Researcher: The target is the ADP-ribose pyrophosphatase YjhB, of the NUDIX family, from Curtobacterium.

Target sequence: MRVRSAAVVIRDESLLVIDRLKDGRNYWVLPGGGVEEGESLREACRRELREETGLEAIIGDLLDVPVDSGAPAAYFAAQVRPGPLVLGGPEIERASELNQYEPRWVEVALLTQIPLVPEAARQAVQLVLKARR

Starting binder: QPPPEGESPEERKKLLKRLTKIILKNAKDFKSKEQLKKFIRAVFKAAGLDDELDDFLAALDEFLDADQ

Predicted starting complex, target first:
Amino acid sequence: MRVRSAAVVIRDESLLVIDRLKDGRNYWVLPGGGVEEGESLREACRRELREETGLEAIIGDLLDVPVDSGAPAAYFAAQVRPGPLVLGGPEIERASELNQYEPRWVEVALLTQIPLVPEAARQAVQLVLKARR
Amino acid sequence: QPPPEGESPEERKKLLKRLTKIILKNAKDFKSKEQLKKFIRAVFKAAGLDDELDDFLAALDEFLDADQ
Repeated sequence: MRVRSAAVVIRDESLLVIDRLKDGRNYWVLPGGGVEEGESLREACRRELREETGLEAIIGDLLDVPVDSGAPAAYFAAQVRPGPLVLGGPEIERASELNQYEPRWVEVALLTQIPLVPEAARQAVQLVLKARR
Repeated sequence: QPPPEGESPEERKKLLKRLTKIILKNAKDFKSKEQLKKFIRAVFKAAGLDDELDDFLAALDEFLDADQ
């Protein structure tokens, strides 16, 4: 069992996601990953965001969303500096024909049409969008 | 016939210790005790540690009140 830390990053009406293809299934997740020994949840979030997207982040508030006991995760609002999306070394090493990662910016207007999982991630995005309004 | 995750006494102790470290290291990031406790309940349920939950929350309350 692992605890994940993940980030909601919204810039210019777009959400930062990771487009996954795993075992023939396509789905999107927020950037993030498992907390490592000695890390805070914030430190894990920042590290995973850099590894998965190449972006440096300022990690903001912990979002108050339900925690899924099937996949426990903390969700943070985060901001990034503009820059190209680059998949980092650990994610390149994990990529294979059956396990692919691609960082993307996707329009928030399409949120209900995208395969973002898990439900807590979608709720975290909705909280950030509501706070922006 | 390996046991399910978290059922052996040794595995349960190791998992509880790991989760305790994560919770204590990050307690200040939660906006309220109630938010922190929601996180703990879900994590303990995910870990199969429901029987440890009440004692953990009681100890945490004493710790947080002393640290206040």

Modeller: All the structures and outcomes here are computed predictions, not measurements, and real binding may differ.

Researcher: The first variant makes two swaps in the starting binder, K25E and K45L. Lys25, in helix 1, lies against the target's Gly38, Glu39 and Ser40, while Lys45, in helix 2, touches target Ser69. What happens?

Modeller: It is predicted to bind more weakly, so the starting design remains the template for further swaps. Leu45 still touches target Ser69, but Glu25 only grazes target Glu39. A negative charge probably suits that acidic patch poorly, though the two swaps are not separated.

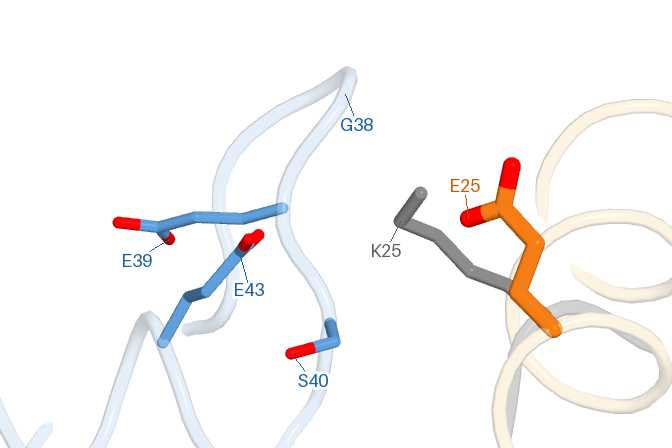
K25E near target Gly38, Glu39, Ser40 and Glu43, with the old side chain gray, the new one orange and target residues blue. Each close-up shows one of several predicted models, with close polar atoms joined by dashes; the text follows the consensus of the predictions, so the two can differ.

Researcher: What about A46R? Ala46, in helix 2, sits against the target's Met1, Ser69 and Pro72.

Modeller: Predicted binding is about the same, and the template stays. Arg46 keeps those partners and hydrogen-bonds to the backbone of target Gly70. The cost of ordering a long, flexible side chain may offset that bond.

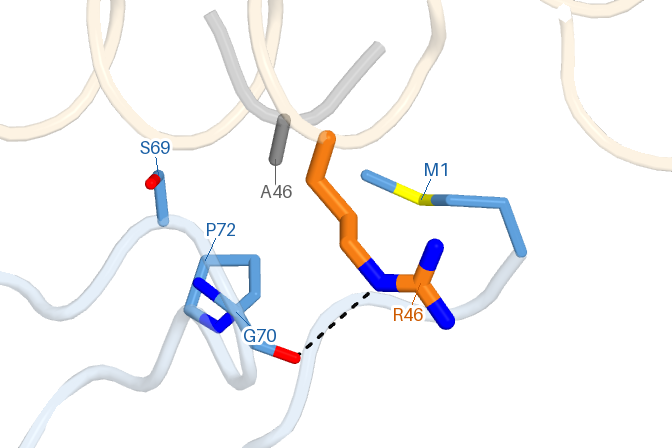
A46R with target Met1, Ser69, Gly70 and Pro72.

Researcher: And I22M? Ile22, in helix 1, has no consistent contact with the target.

Modeller: This variant is predicted to bind far more tightly and becomes the template. Met22 only brushes target Val3. Elsewhere, binder Lys38 gains a salt bridge to target Asp64 and contact with Val67, and binder Phe39 reaches target Leu41, while binder Asp29 stops packing against target Arg42. Unbranched, flexible methionine may let the helices settle better against the target, since its own contact hardly explains so large a gain.

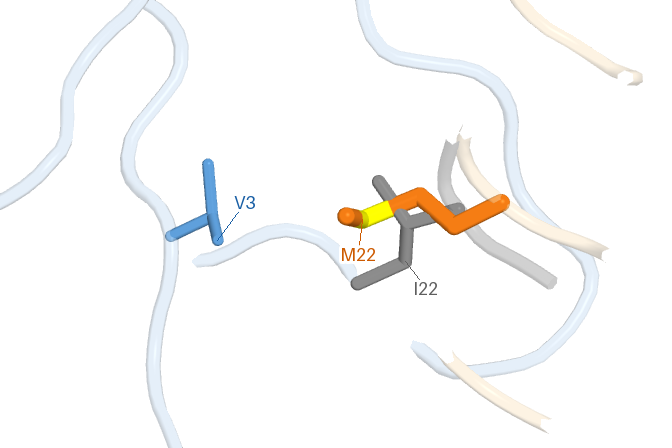
I22M beside target Val3.

Researcher: K38R changes that helix 2 lysine, which now pairs with target Asp64 and touches Val67. How does it fare?

Modeller: The prediction is essentially unchanged, so the lysine stays. Arg38 keeps the salt bridge but loses target Val67, and binder Gln35 gains a hydrogen bond to the backbone of target Leu63. Either positive side chain seems to serve.

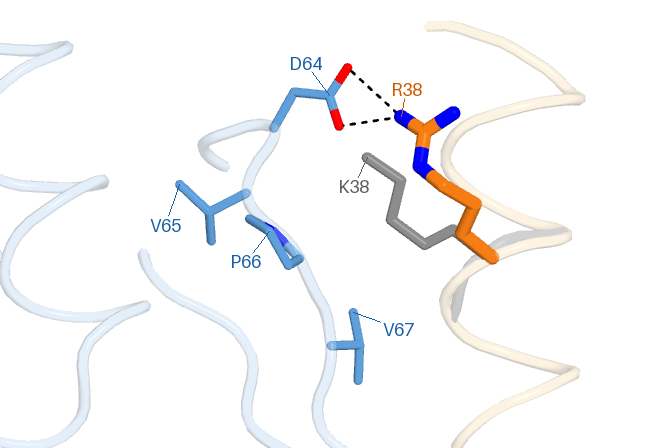
K38R with target residues Asp64 to Val67.

Researcher: F39H replaces a helix 2 ring that rests on the target's Val3, Leu41 and Val67. What follows?

Modeller: The variant is predicted to bind far more weakly, and Phe39 is kept. The binder can no longer be placed reliably, so its new contacts are unknown. Histidine is smaller and more polar, probably a poor match for this hydrophobic patch.

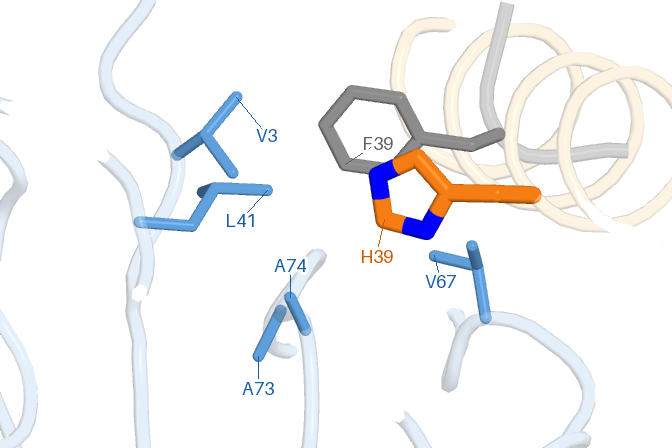
F39H with target Val3, Leu41, Val67, Ala73 and Ala74.

Researcher: What does A46R do on the Met22 template, where Ala46 touches target Met1 and Pro72?

Modeller: It makes no real difference to predicted binding and is left out. Arg46 also reaches target Ser69 and Gly70, while binder Ala47 loses target Met1.

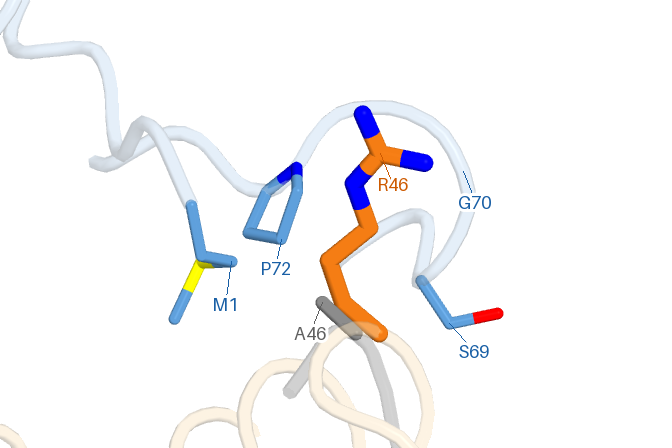
A46R near target Met1, Ser69, Gly70 and Pro72.

Researcher: A42S adds a hydroxyl in helix 2, where Ala42 lies against target Val67 and Ser69. What is the result?

Modeller: It is predicted to bind more weakly, so alanine stays. Ser42 touches the target's Val67 and Pro72 and hydrogen-bonds to the backbone of its Asp68. Stripping water from the hydroxyl may cost more than that bond returns.

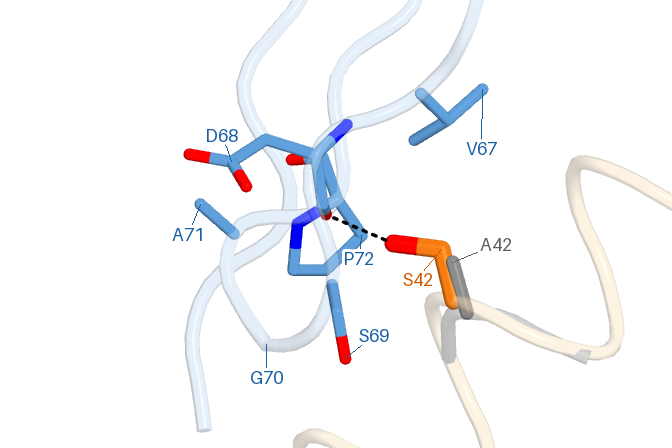
A42S along the target loop from Val67 to Pro72.

Researcher: Next are K25R and K31Y together. Lys25 touches target Glu39 and Ser40, and Lys31, in the loop after helix 1, forms a salt bridge with target Asp61.

Modeller: With both, the binder is predicted to bind much more weakly, and neither is kept. Arg25 pairs with target Glu43, but Tyr31 finds no lasting partner. The binder shifts, its Gln35 and Lys38 both losing target Asp64, and Lys38 also losing target Val67. That shift may explain the drop, but it cannot be assigned to either swap alone.

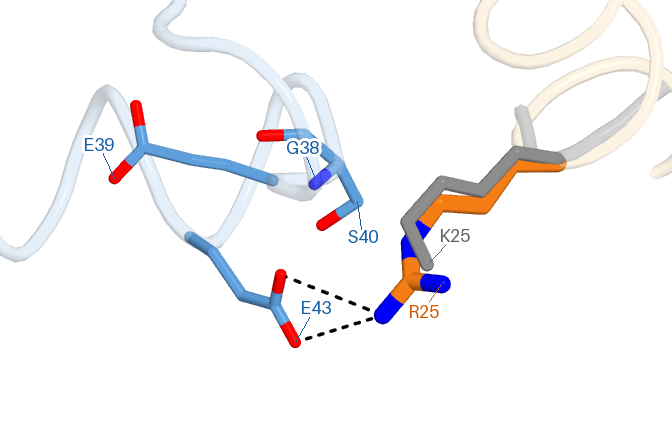
K25R with target Gly38, Glu39, Ser40 and Glu43.

Researcher: What of N26S with Q35M? Asn26, in helix 1, touches target Ser40 and Leu41 and hydrogen-bonds to the Leu41 backbone. Gln35, in helix 2, lies against target Asp64.

Modeller: This variant is predicted to bind more tightly, and both swaps join Met22 in the template. Ser26 gives up target Ser40 but keeps the backbone bond, and Met35 spreads across target Leu62, Leu63 and Asp64. Binder Met22 now reaches target Val35, and binder Lys25 trades target Glu39 for a salt bridge to Glu43 and a hydrogen bond to the Gly38 backbone. Methionine plausibly suits the leucines, and the smaller serine may let helix 1 settle closer, but their shares are unknown.

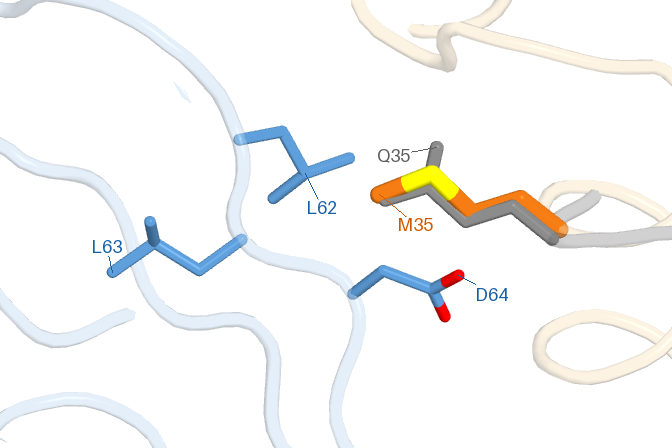
Q35M with target Leu62, Leu63 and Asp64.

Researcher: Now K13Q comes with A46R. Lys13, in helix 1, has no regular target partner, and Ala46 touches target Met1 and Pro72.

Modeller: Predicted binding holds level, and the template is unchanged. Gln13 stays off the target, while Arg46 adds target Ser69 and the backbone bond to Gly70 without evident benefit.

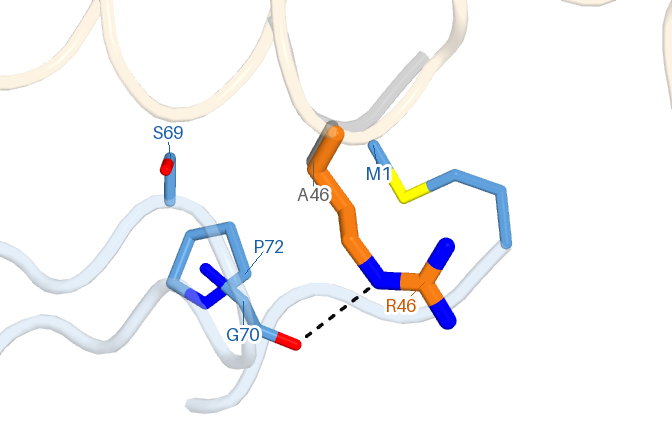
A46R beside target Met1, Ser69, Gly70 and Pro72.

Researcher: How about F30I? Phe30, in the binder's loop, lies on target Leu41 and Leu62.

Modeller: The isoleucine version is predicted to bind more weakly and is dropped. Ile30 keeps target Leu62 but loses Leu41. Its neighbours adjust too, with binder Asp29 leaving target Phe76 and gaining contact with Arg42. The broad ring probably spans both leucines in a way the shorter, branched chain cannot.

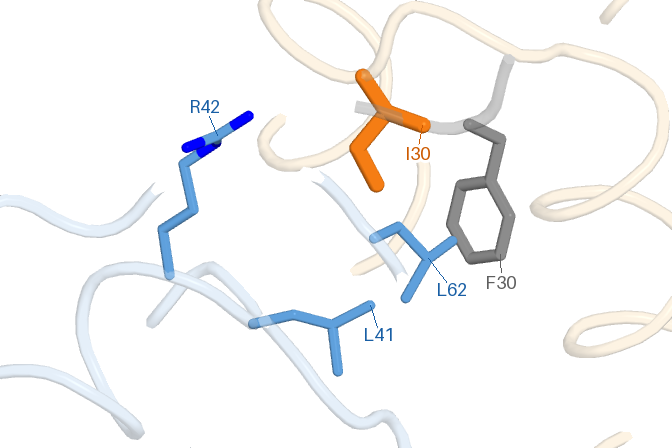
F30I with target Leu41, Arg42 and Leu62.

Researcher: And K21D with K38R? Lys21, in helix 1, touches target Gly38, and binder Lys38 pairs with target Asp64.

Modeller: They leave predicted binding much as it is, and neither is adopted. Asp21 only skims target Gly38, while Arg38 keeps its pairing. Binder Lys25 and Lys31 lose their salt bridges, which suggests those bridges are not essential.

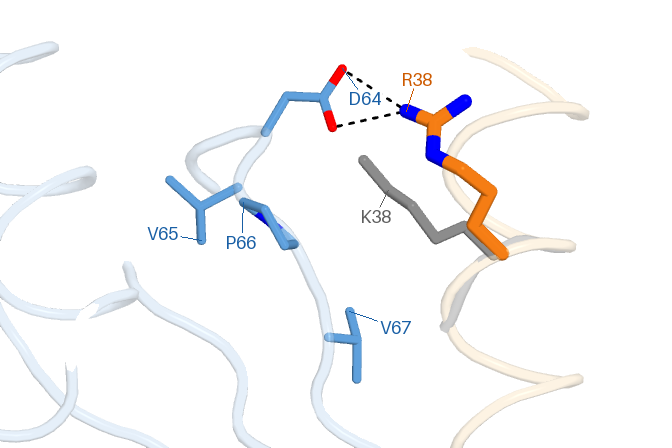
K38R near target Asp64, Val65, Pro66 and Val67.

Researcher: What about K38R alone on this template, at the same salt bridge to target Asp64?

Modeller: It is predicted to bind about as tightly, so Lys38 remains. The bridge persists and binder Met22 gains contact with target Leu41, but arginine's broader charged group seems to offer no advantage.

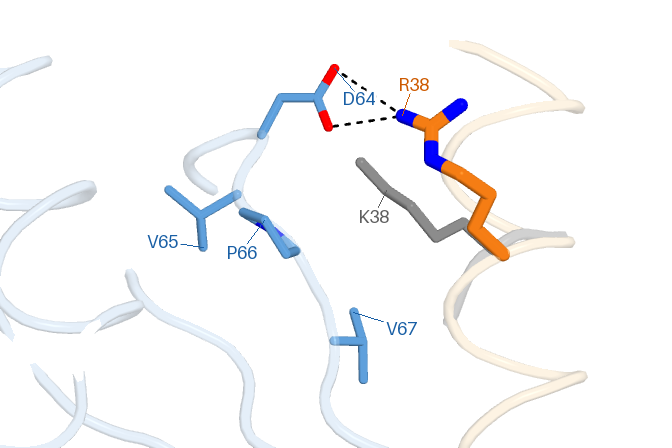
K38R beside the target stretch from Asp64 to Val67.

Researcher: K17R alters a helix 1 lysine with no stable target contact. What is predicted?

Modeller: No appreciable change, and the template stands. Arg17 keeps the charge and likewise does not engage the target.

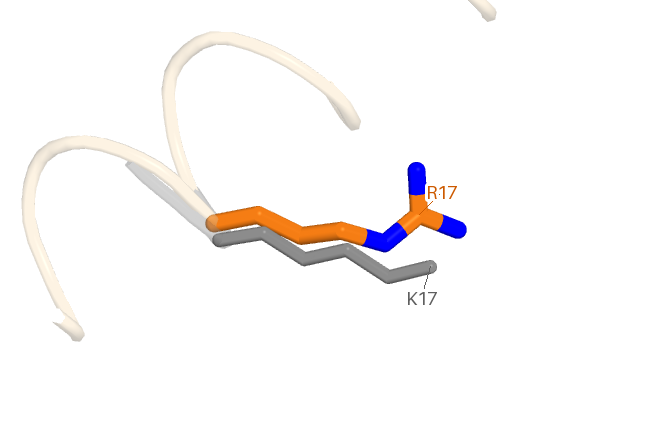
K17R, with no target residue close enough to draw.

Researcher: And A46R by itself on this template, where Ala46 meets target Met1 and Pro72?

Modeller: Predicted binding is again similar, and alanine is retained. Arg46 reaches target Ser69 and bonds to the Gly70 backbone. The site apparently has room for arginine without needing it.

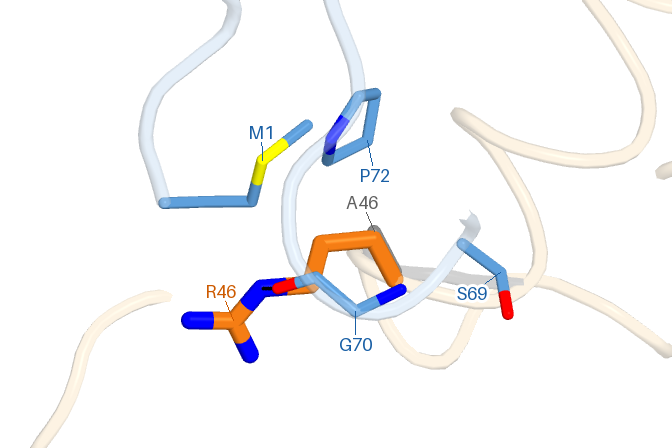
A46R among target Met1, Ser69, Gly70 and Pro72.

Researcher: E5V lies in the binder's N-terminal loop, where Glu5 makes no persistent target contact. How does it do?

Modeller: The prediction hardly moves, so Glu5 stays. Val5 also finds no partner, which probably explains why losing the charge matters little.

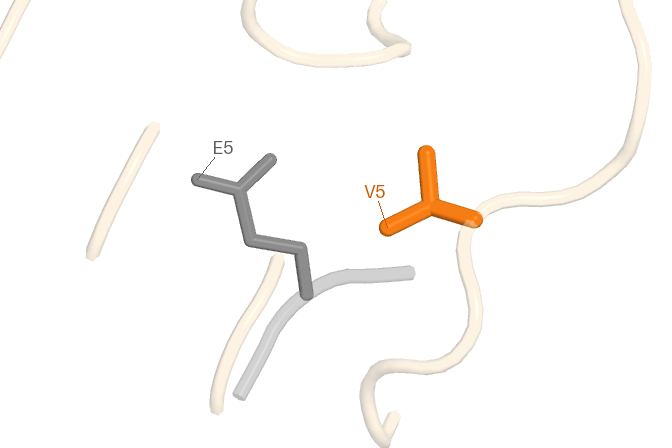
E5V, with the old binder laid onto the new pose and no target residue near enough to draw.

Researcher: K31E reverses the charge of the loop lysine that pairs with target Asp61. What happens?

Modeller: The variant is predicted to bind about as well as the template, which keeps Lys31. Glu31 puts a negative charge near target Asp61 in place of the salt bridge. Water may screen this pair, making both attraction and repulsion small.

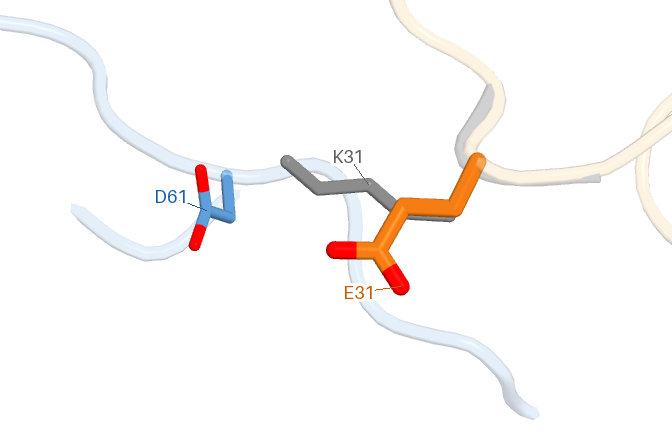
K31E beside target Asp61.

Researcher: What about F63Y and L64V in helix 3? Neither Phe63 nor Leu64 regularly touches the target.

Modeller: Predicted binding is comparable, and neither is carried forward. Tyr63 and Val64 also remain outside the interface, so this helix seems to tolerate the pair.

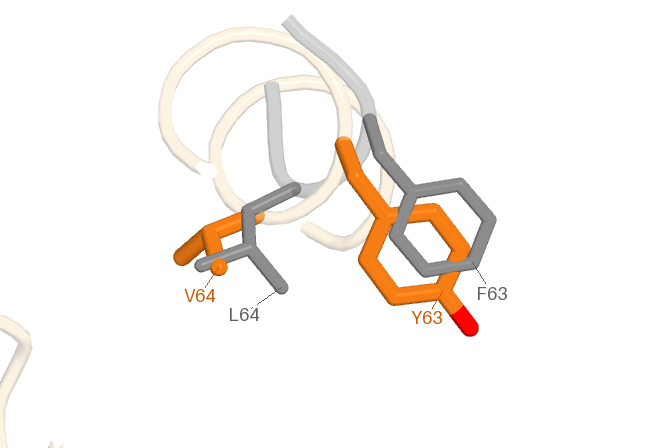
F63Y and L64V, with no target residue within drawing range.

Researcher: K45A and A46R change neighbours in helix 2. Lys45 touches target Ser69, and Ala46 touches target Met1 and Pro72. What do they do together?

Modeller: They are neutral for predicted binding, and the template holds. Ala45 scarcely reaches target Ser69, while Arg46 contacts it and bonds to the Gly70 backbone. Lys45 may contribute little, unless the arginine makes up for its loss.

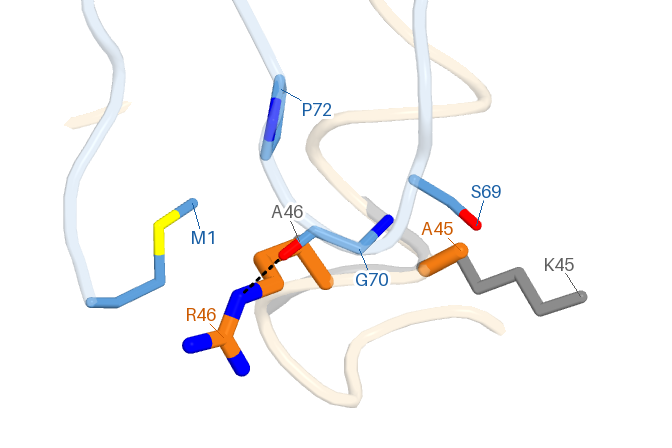
K45A and A46R with target Met1, Ser69, Gly70 and Pro72.

Researcher: Which design is best overall?

Modeller: The one carrying I22M, N26S and Q35M. It is predicted to bind far more tightly than the starting binder, and its interface is modelled with confidence.

Final sequence: QPPPEGESPEERKKLLKRLTKMILKSAKDFKSKEMLKKFIRAVFKAAGLDDELDDFLAALDEFLDADQ

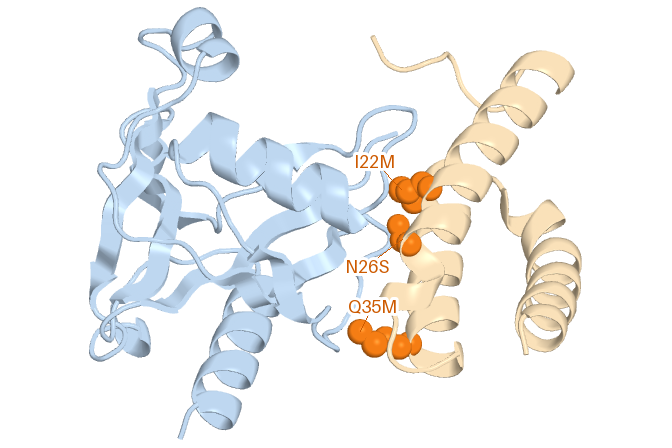
The final complex, with the target pale blue, the binder pale orange and the side chains changed from the start as orange spheres.

Researcher: So what does this target want from a binder?

Modeller: The predictions favor a hydrophobic centre, with binder Phe39 on the target's Val3, Leu41 and Val67, and binder Phe30 across target Leu41 and Leu62. Methionine at binder position 22, near target Val3 and Val35, gives the clearest gain. Ser26, bonded to the target's Leu41 backbone, and Met35, on its Leu62 and Leu63, are favored as a pair.

Around that centre, lysine and arginine serve equally at binder position 38, opposite target Asp64. Lysine is the safer choice at position 25, although its replacements appear only alongside other swaps. The charge at position 31 seems to matter little, as do arginine's extra contacts at 46.

The predictions argue against histidine at binder position 39, serine in place of the small, nonpolar Ala42, and isoleucine in place of the ring at 30. On this surface they favor well-fitted nonpolar side chains, and an added hydrogen bond alone is no sign of improvement.